Side-chain replacements in a minibinder against a Hymenobacter DUF4142 protein

The target is a DUF4142 domain-containing protein from Hymenobacter.

Target sequence: MRLSSVHFAAVLLVALSACNTESRKDPVAEAKFQNEKRIGDANVTEKQERDALFLVTAASRSMLDMEISQIAQRKAASPDVKYLAQMIVGQHGTMQAALNQLANQKSIVLPKGLGADQAKTVGELTALNGAAFDRKYVEVLEDVHKASIDDFDDMSEDAYDGDIRTFATTYLPTLKTHRDAAEKLSDQLPK

Starting binder sequence: MTEREKFAEKVRALAKDLDNDENLERLAELYEAASPDQQIDMFRVLGGNEAAERFIAHLMSRR

Modelled complex:
């Protein structure tokens, strides 16, 4: 009874002491911390830490892409933007399922929600309407996918774990398709 | 078999040969009649490959 409340408070205080204030609020930073702690305890290599960071980053970016695309399904002014949003949701859903299974197999902790910068981006996007919404949505998708493509391309060759390397190889073409579709729409949308 | 599984099978059957313009048009008709959740499922079933690209291009051209 009383010990449960004290235990919870004591555990919380220890966790807060281990992180700066910004890390305590950021799900991406928390996942990175948990993986680094687990890997350090097992005396594994820096390459395995890099593999974990890749999956954390991929999961984080996919959550952002899915979140903004769910919004765009409802808010997009352009039917073409709406088609893109539906493709993103469907295909990132498949990739996210594979990523979750892979992370579980490798004992890698994934973020439980959007990071702080990502949440800010969502807020900025949802404040827009019409053509302004469409343009911002496509620009965010393009930027995020370009970054993802760089990471997946690198890890398709350099991931330490063979299953993680295969995951990067498998989904790299999907990300390129999304980037290309976003670039095409960006060229066609009103400023 | 669930309604979702029946719908997915219909999408897969049409997606077997997208060089057939009739199949692309039938997919577009299916999309237009579909709920938002079913529309997302169509892209999930088509995958992140040439089929999805062909389908999106076809939807855009119908306007």
């Amino acid at each position: 009874m009383r010990l449960s409340s004290v235990h919870f408070a004591a555990v919380l205080l220890v966790a807060l002491s281990a992180c700066n204030t910004e890390s305590r609020k950021d799900p991406v930073a928390e996942a990175k911390f948990q993986n680094e702690k687990r890997i350090g305890d097992a005396n594994v290599t820096e390459k395995q830490e890099r593999d974990a960071l890749f999956l954390v980053t991929a999961a984080s970016r996919s959550m952002l892409d899915m979140e903004i695309s769910q919004i765009a399904q409802r808010k997009a002014a352009s039917p073409d933007v709406k088609y893109l949003a539906q493709m993103i949701v469907g295909q990132h859903g498949t990739m996210q399922a594979a990523l979750n299974q892979l992370a579980n197999q490798k004992s890698i902790v994934l973020p439980k929600g959007l990071g702080a910068d990502q949440a800010k981006t969502v807020g900025e996007l949802t404040a827009l309407n019409g053509a302004a919404f469409d343009r911002k949505y496509v620009e965010v998708l393009e930027d995020v996918h370009k970054a993802s493509i760089d990471d997946f391309d690198d890890m398709s060759e350099d991931a330490y774990d063979g299953d993680i390397r295969t995951f990067a190889t498998t989904y790299l073409p999907t990300l390129k398709t999304h980037r290309d579709a976003a670039e095409k729409l960006s060229d066609q949308l009103p400023k | 078999m669930t309604e979702r599984e029946k719908f997915a099978e219909k999408v897969r059957a049409l997606a077997k040969d997208l060089d057939n313009d009739e199949n692309l048009e039938r997919l577009a008709e299916l999309y237009e009649a579909a709920s938002p959740d079913q529309q997302i499922d169509m892209f999930r079933v088509l995958g992140g490959n040439e089929a999805a690209e062909r389908f999106i291009a076809h939807l855009m051209s119908r306007r």

All structures and outcomes here come from computational prediction, and none has been measured at the bench.

I40N is expected to reduce affinity sharply. In the starting design, I40 on binder helix 3 rests against the target's Q73, Q86 and V89; with asparagine there, the binder cannot be placed reliably. The side chains are similar in size, so the likely trouble is a polar amide on a surface that suits hydrocarbon.

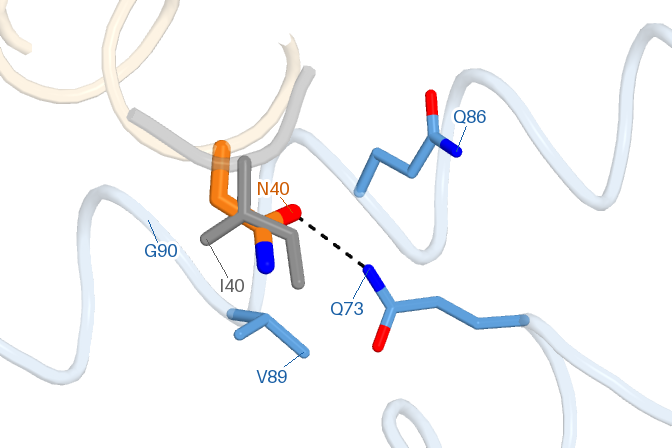
I40N is shown with the old side chain in gray, the new one in orange, and target residues Q73, Q86, V89 and G90 in blue. Dashes in these pictures mark polar contacts in a single prediction; some don't hold up in repeat predictions, and the text doesn't count them.

E53Y/M60E, on helix 4, underperforms the starting design by a wide margin in silico. The binder's E53 only grazes target T177, whereas its M60 lies against target D80 and L185. The variant has no dependable bound arrangement. A glutamate beside D80 would trade nonpolar contact for charge repulsion, though the tyrosine may contribute too.

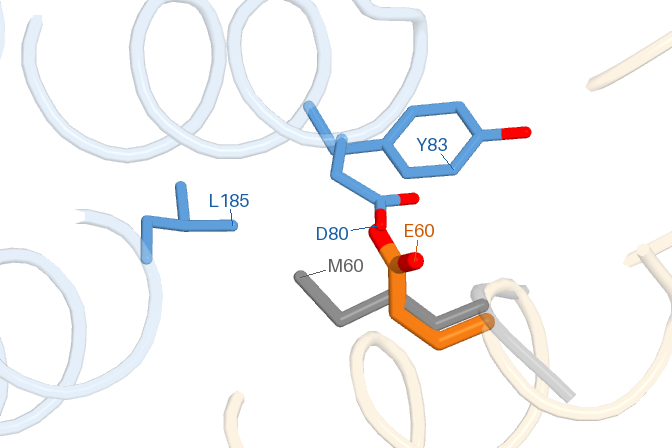
M60E is overlaid on the earlier design's pose, beside target D80, Y83 and L185.

For L59K/M60N, a large drop in affinity is expected. These helix 4 neighbors normally cover the target together, L59 on its Y83 and M60 on its D80 and L185. Making both polar leaves the binding mode uncertain, plausibly because it strips a hydrophobic patch from the helix.

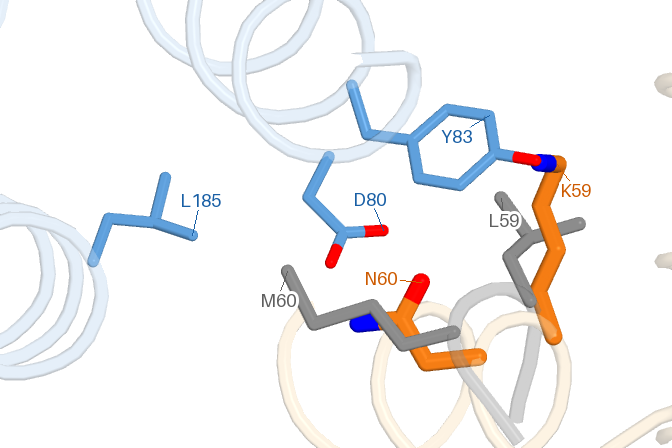
L59K/M60N is superimposed on the earlier design's pose, with target D80, Y83 and L185.

F43S underperforms heavily in silico. The phenylalanine reaches from helix 3 to the target's Q86 and M87, and with serine no convincing complex emerges. This single replacement shows that the position matters, presumably because a small hydroxyl side chain cannot fill the space the ring leaves.

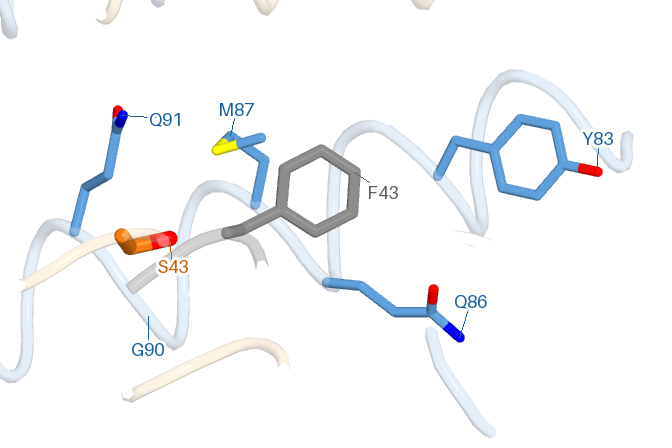
F43S is shown among target Y83, Q86, M87, G90 and Q91.

The pair E53F/I56Y is expected to reduce affinity greatly. On helix 4, E53 hardly reaches target T177, but I56 nestles among target Y83, L84 and M87. The variant's placement is too uncertain to read contacts from. Burying a tyrosine hydroxyl in that nonpolar patch could be costly, although its effect cannot be separated from that of E53F.

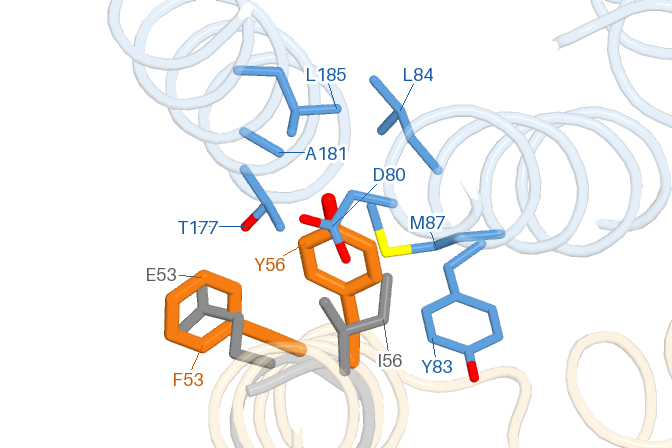
E53F/I56Y appears with target residues including Y83, L84, M87 and T177.

In silico, R44K/M60R/R63Q falls far short of the starting design. Binder R44, on helix 3, lies over target G90, while R63 in the terminal loop leans on target P79 and forms a salt bridge with D80. Glutamine cannot keep that charge pairing, and arginine at binder position 60 brings a charge toward target L185. Either might explain why no reliable complex is predicted, and R44K is not tested alone.

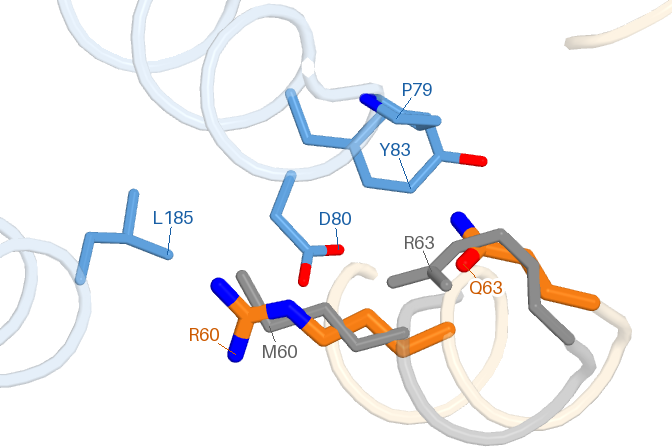
M60R and R63Q are shown near target P79, D80, Y83 and L185.

A52E is expected to weaken binding severely. The alanine, on helix 4, only brushes the target's M87 and Q91, yet glutamate leaves the binder without a well-defined position. There is probably too little room or water here for a long, charged side chain. The starting design remains the incumbent.

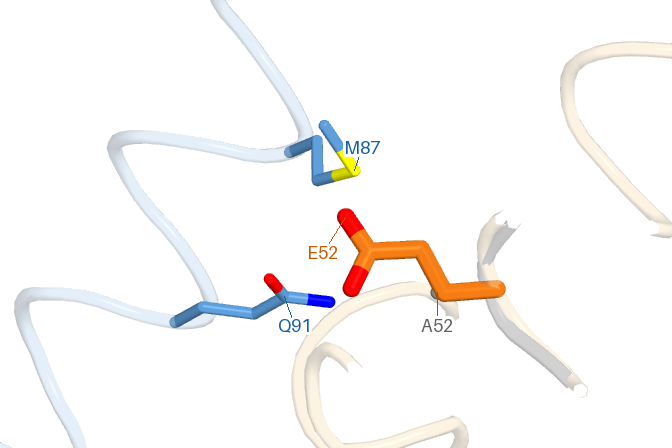
A52E is laid onto the earlier design's pose, next to target M87 and Q91.

P36D outperforms the incumbent in silico. The proline, early in helix 3, makes only glancing contact with target Q86, whereas the aspartate forms a salt bridge with target K82. A nearly idle position thus gains an oppositely charged partner, which likely explains the improvement. P36D is carried forward.

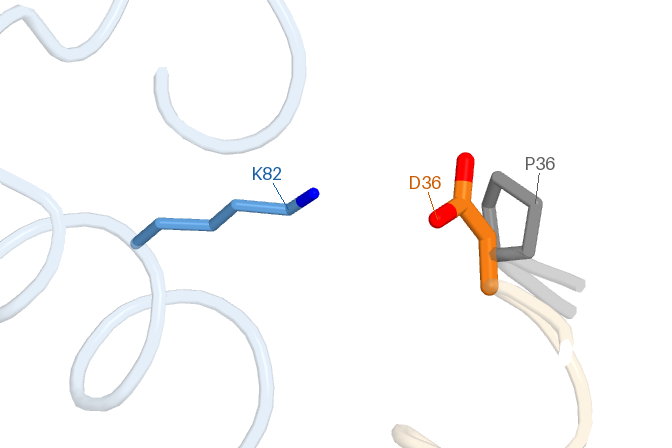
P36D is shown beside target K82.

Against this new incumbent, Y31F/F43Y/M60R is expected to lose much of its affinity. Binder Y31, on helix 2, contacts target Y83 and Q86 and hydrogen-bonds to the latter. Binder F43 sits on Q86 and M87, with a backbone hydrogen bond to Q91, and binder M60 touches D80. The variant, which finds no trustworthy docking, removes a bonded hydroxyl, adds one at a packed site and introduces a charge. Any of these could be responsible.

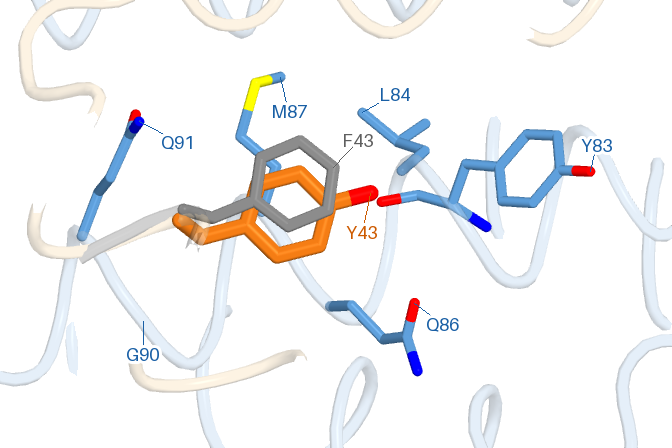
F43Y is overlaid on the earlier design's pose, with target residues including Q86, M87 and Q91.

I56M/L59A underperforms by a large margin in silico. At binder position 56, methionine keeps target Y83 and M87 but loses L84, while the alanine at 59 still touches Y83. Elsewhere, binder Y31 stops packing against Q86, and binder E53 is no longer close to the like-charged target D180. Any relief of repulsion seems outweighed by thinner hydrophobic packing along helix 4.

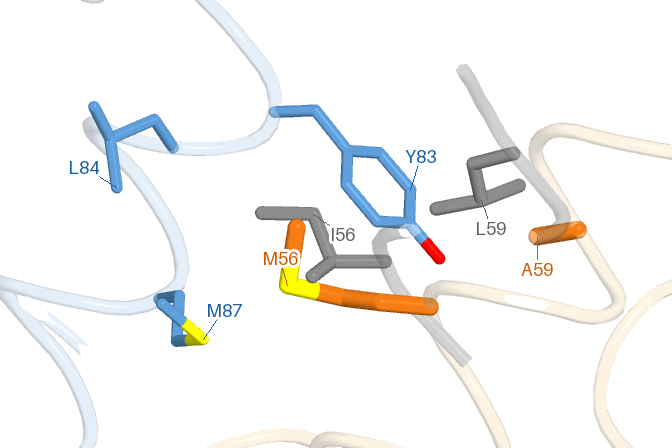
I56M/L59A is shown against target Y83, L84 and M87.

I40V/F43W is expected to enhance affinity. The shorter valine keeps target Q86 and V89 but gives up Q73. Tryptophan retains phenylalanine's partners, Q86 and M87, along with the backbone hydrogen bond to Q91, and binder Y31 loses its packing on Q86. These contacts do not explain the gain. The broader ring may cover the same surface better, but neither replacement is isolated. Both pass into the incumbent, alongside P36D.

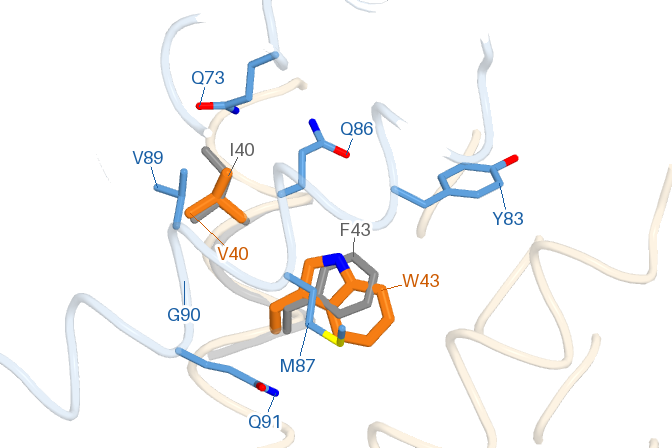
I40V/F43W appears with target residues including Q73, Q86, M87, V89 and Q91.

With Y31F/M60S, the design underperforms badly in silico. Phenylalanine stays on target Y83 but cannot hydrogen-bond to Q86. Serine hydrogen-bonds to target D80, in place of methionine's packing on D80 and L185. Elsewhere in the binder, W43 gains a hydrogen bond to Q86, E53 settles against T177, and I56 loses M87. The new contacts apparently do not repay the losses, and the variant is dropped.

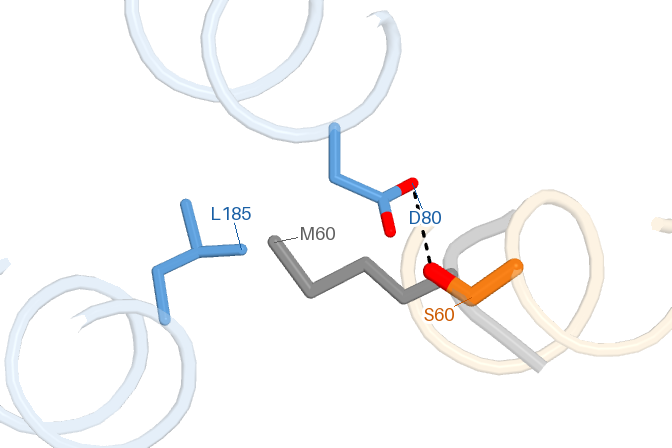
M60S is shown with target D80 and L185.

The computed comparison has E50D/A52S/I56F outperforming the incumbent. All three positions are on helix 4. In the incumbent, I56 touches target Y83 and M87; phenylalanine keeps both and extends to L84, A181 and L185, spanning two helical stretches of the target. Serine at 52 turns a marginal contact with target Q91 into a hydrogen bond, while position 50 has no persistent contact before or after. Fuller burial and the added bond are both plausible causes, and all three replacements are kept.

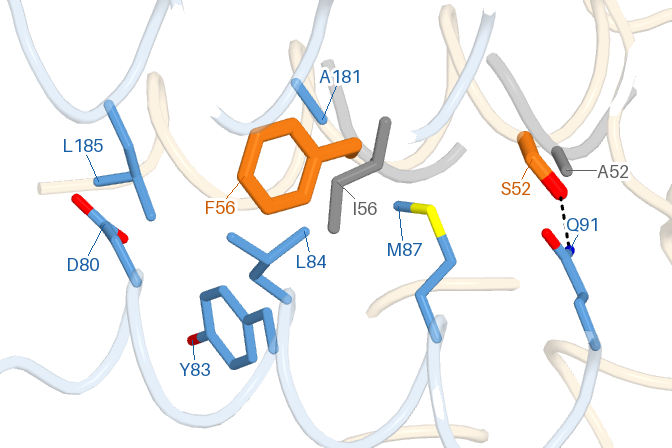
A52S and I56F are shown with target residues including Y83, L84, M87, Q91, A181 and L185.

R44E/A57V/L59A is expected to reduce affinity. Glutamate at binder position 44 stays over target G90 and adds a hydrogen bond to T94. On helix 4, valine at 57 makes firmer contact with target K184, and alanine at 59 still meets Y83. Binder W43 and F55 also come onto Y83, and R63 packs against D80. The added contacts leave the decline unexplained, though losing leucine's bulk or reversing the charge at 44 could contribute. The incumbent stands.

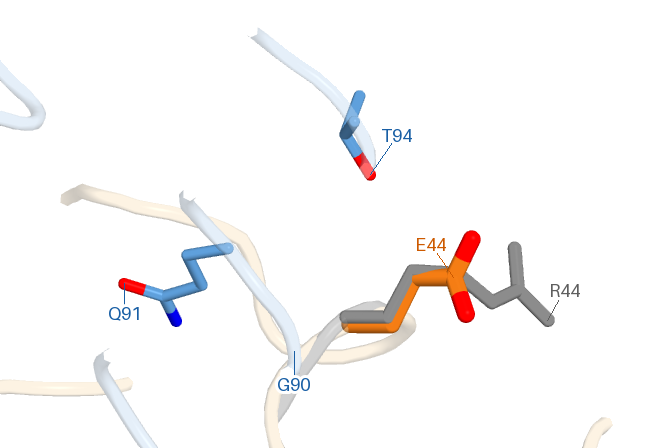
R44E is shown near target G90, Q91 and T94.

Y31L/W43Y/F56Y greatly underperforms the incumbent in silico, and its bound geometry is unresolved. Leucine cannot make Y31's hydrogen bond to target Q86, and tyrosine at 43 offers Q86 and M87 a smaller ring. Tyrosine at 56 brings a hydroxyl into the largely nonpolar patch formed by target Y83, L84, M87, A181 and L185. Tyrosine at 43 or 56 also appears in earlier poor variants, which is suggestive, but always alongside other replacements.

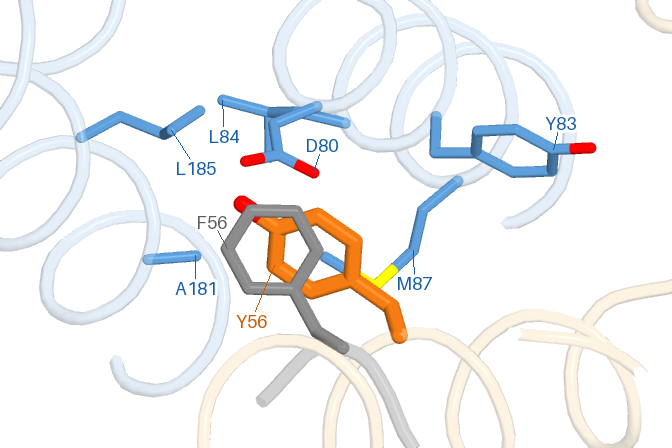
F56Y is shown among target D80, Y83, L84, M87, A181 and L185.

The best design overall carries P36D/I40V/F43W/E50D/A52S/I56F. It far outperforms the starting design in silico, and its interface is predicted with confidence.

Final binder sequence: MTEREKFAEKVRALAKDLDNDENLERLAELYEAASDDQQVDMWRVLGGNDASERFFAHLMSRR

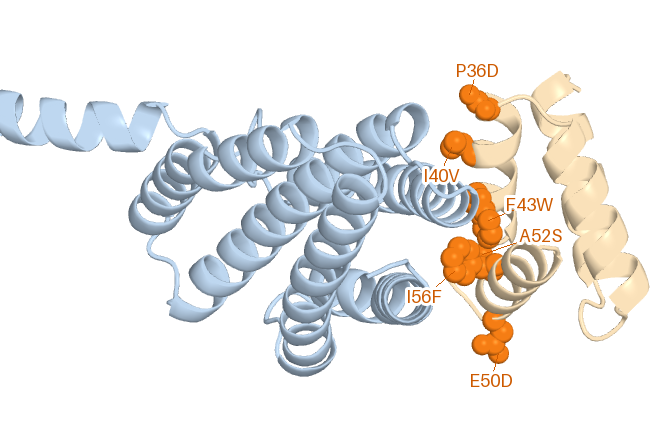
The whole final complex is shown with the target in pale blue, the binder in pale orange, and side chains that differ from the start as orange spheres.

The predictions favor a binder that lays hydrophobic side chains along the target helix bearing Y83, L84, Q86, M87 and V89, and reaches across to A181 and L185. On binder helix 3, that means a branched aliphatic residue at 40 and a large aromatic at 43, with valine and tryptophan the best pair tried. On helix 4, it means phenylalanine at 56, leucine at 59 and methionine at 60, which in the final model touches target D80, K184, L185 and Q188.

Around that core, the favored design matches polar partners. Binder D36 and R63 pair with target K82 and D80, respectively, binder Y31 and Q39 hydrogen-bond to Q86, and a small serine at 52 bonds to Q91. Binder R44 covers G90, and the backbones of loop glycines G47 and G48, never varied here, bond to target Q91 and T174.

The clearest things the predictions disfavor, each tested alone, are asparagine at binder position 40, serine at 43 and glutamate at 52. Combined variants also argue, less directly, against polar or charged residues at 60, alanine or lysine at 59, tyrosine at 43 or 56, and loss of the Y31 hydroxyl. Variants that gain hydrogen bonds while giving up the hydrophobic bulk at 59 or 60 are still expected to bind more weakly.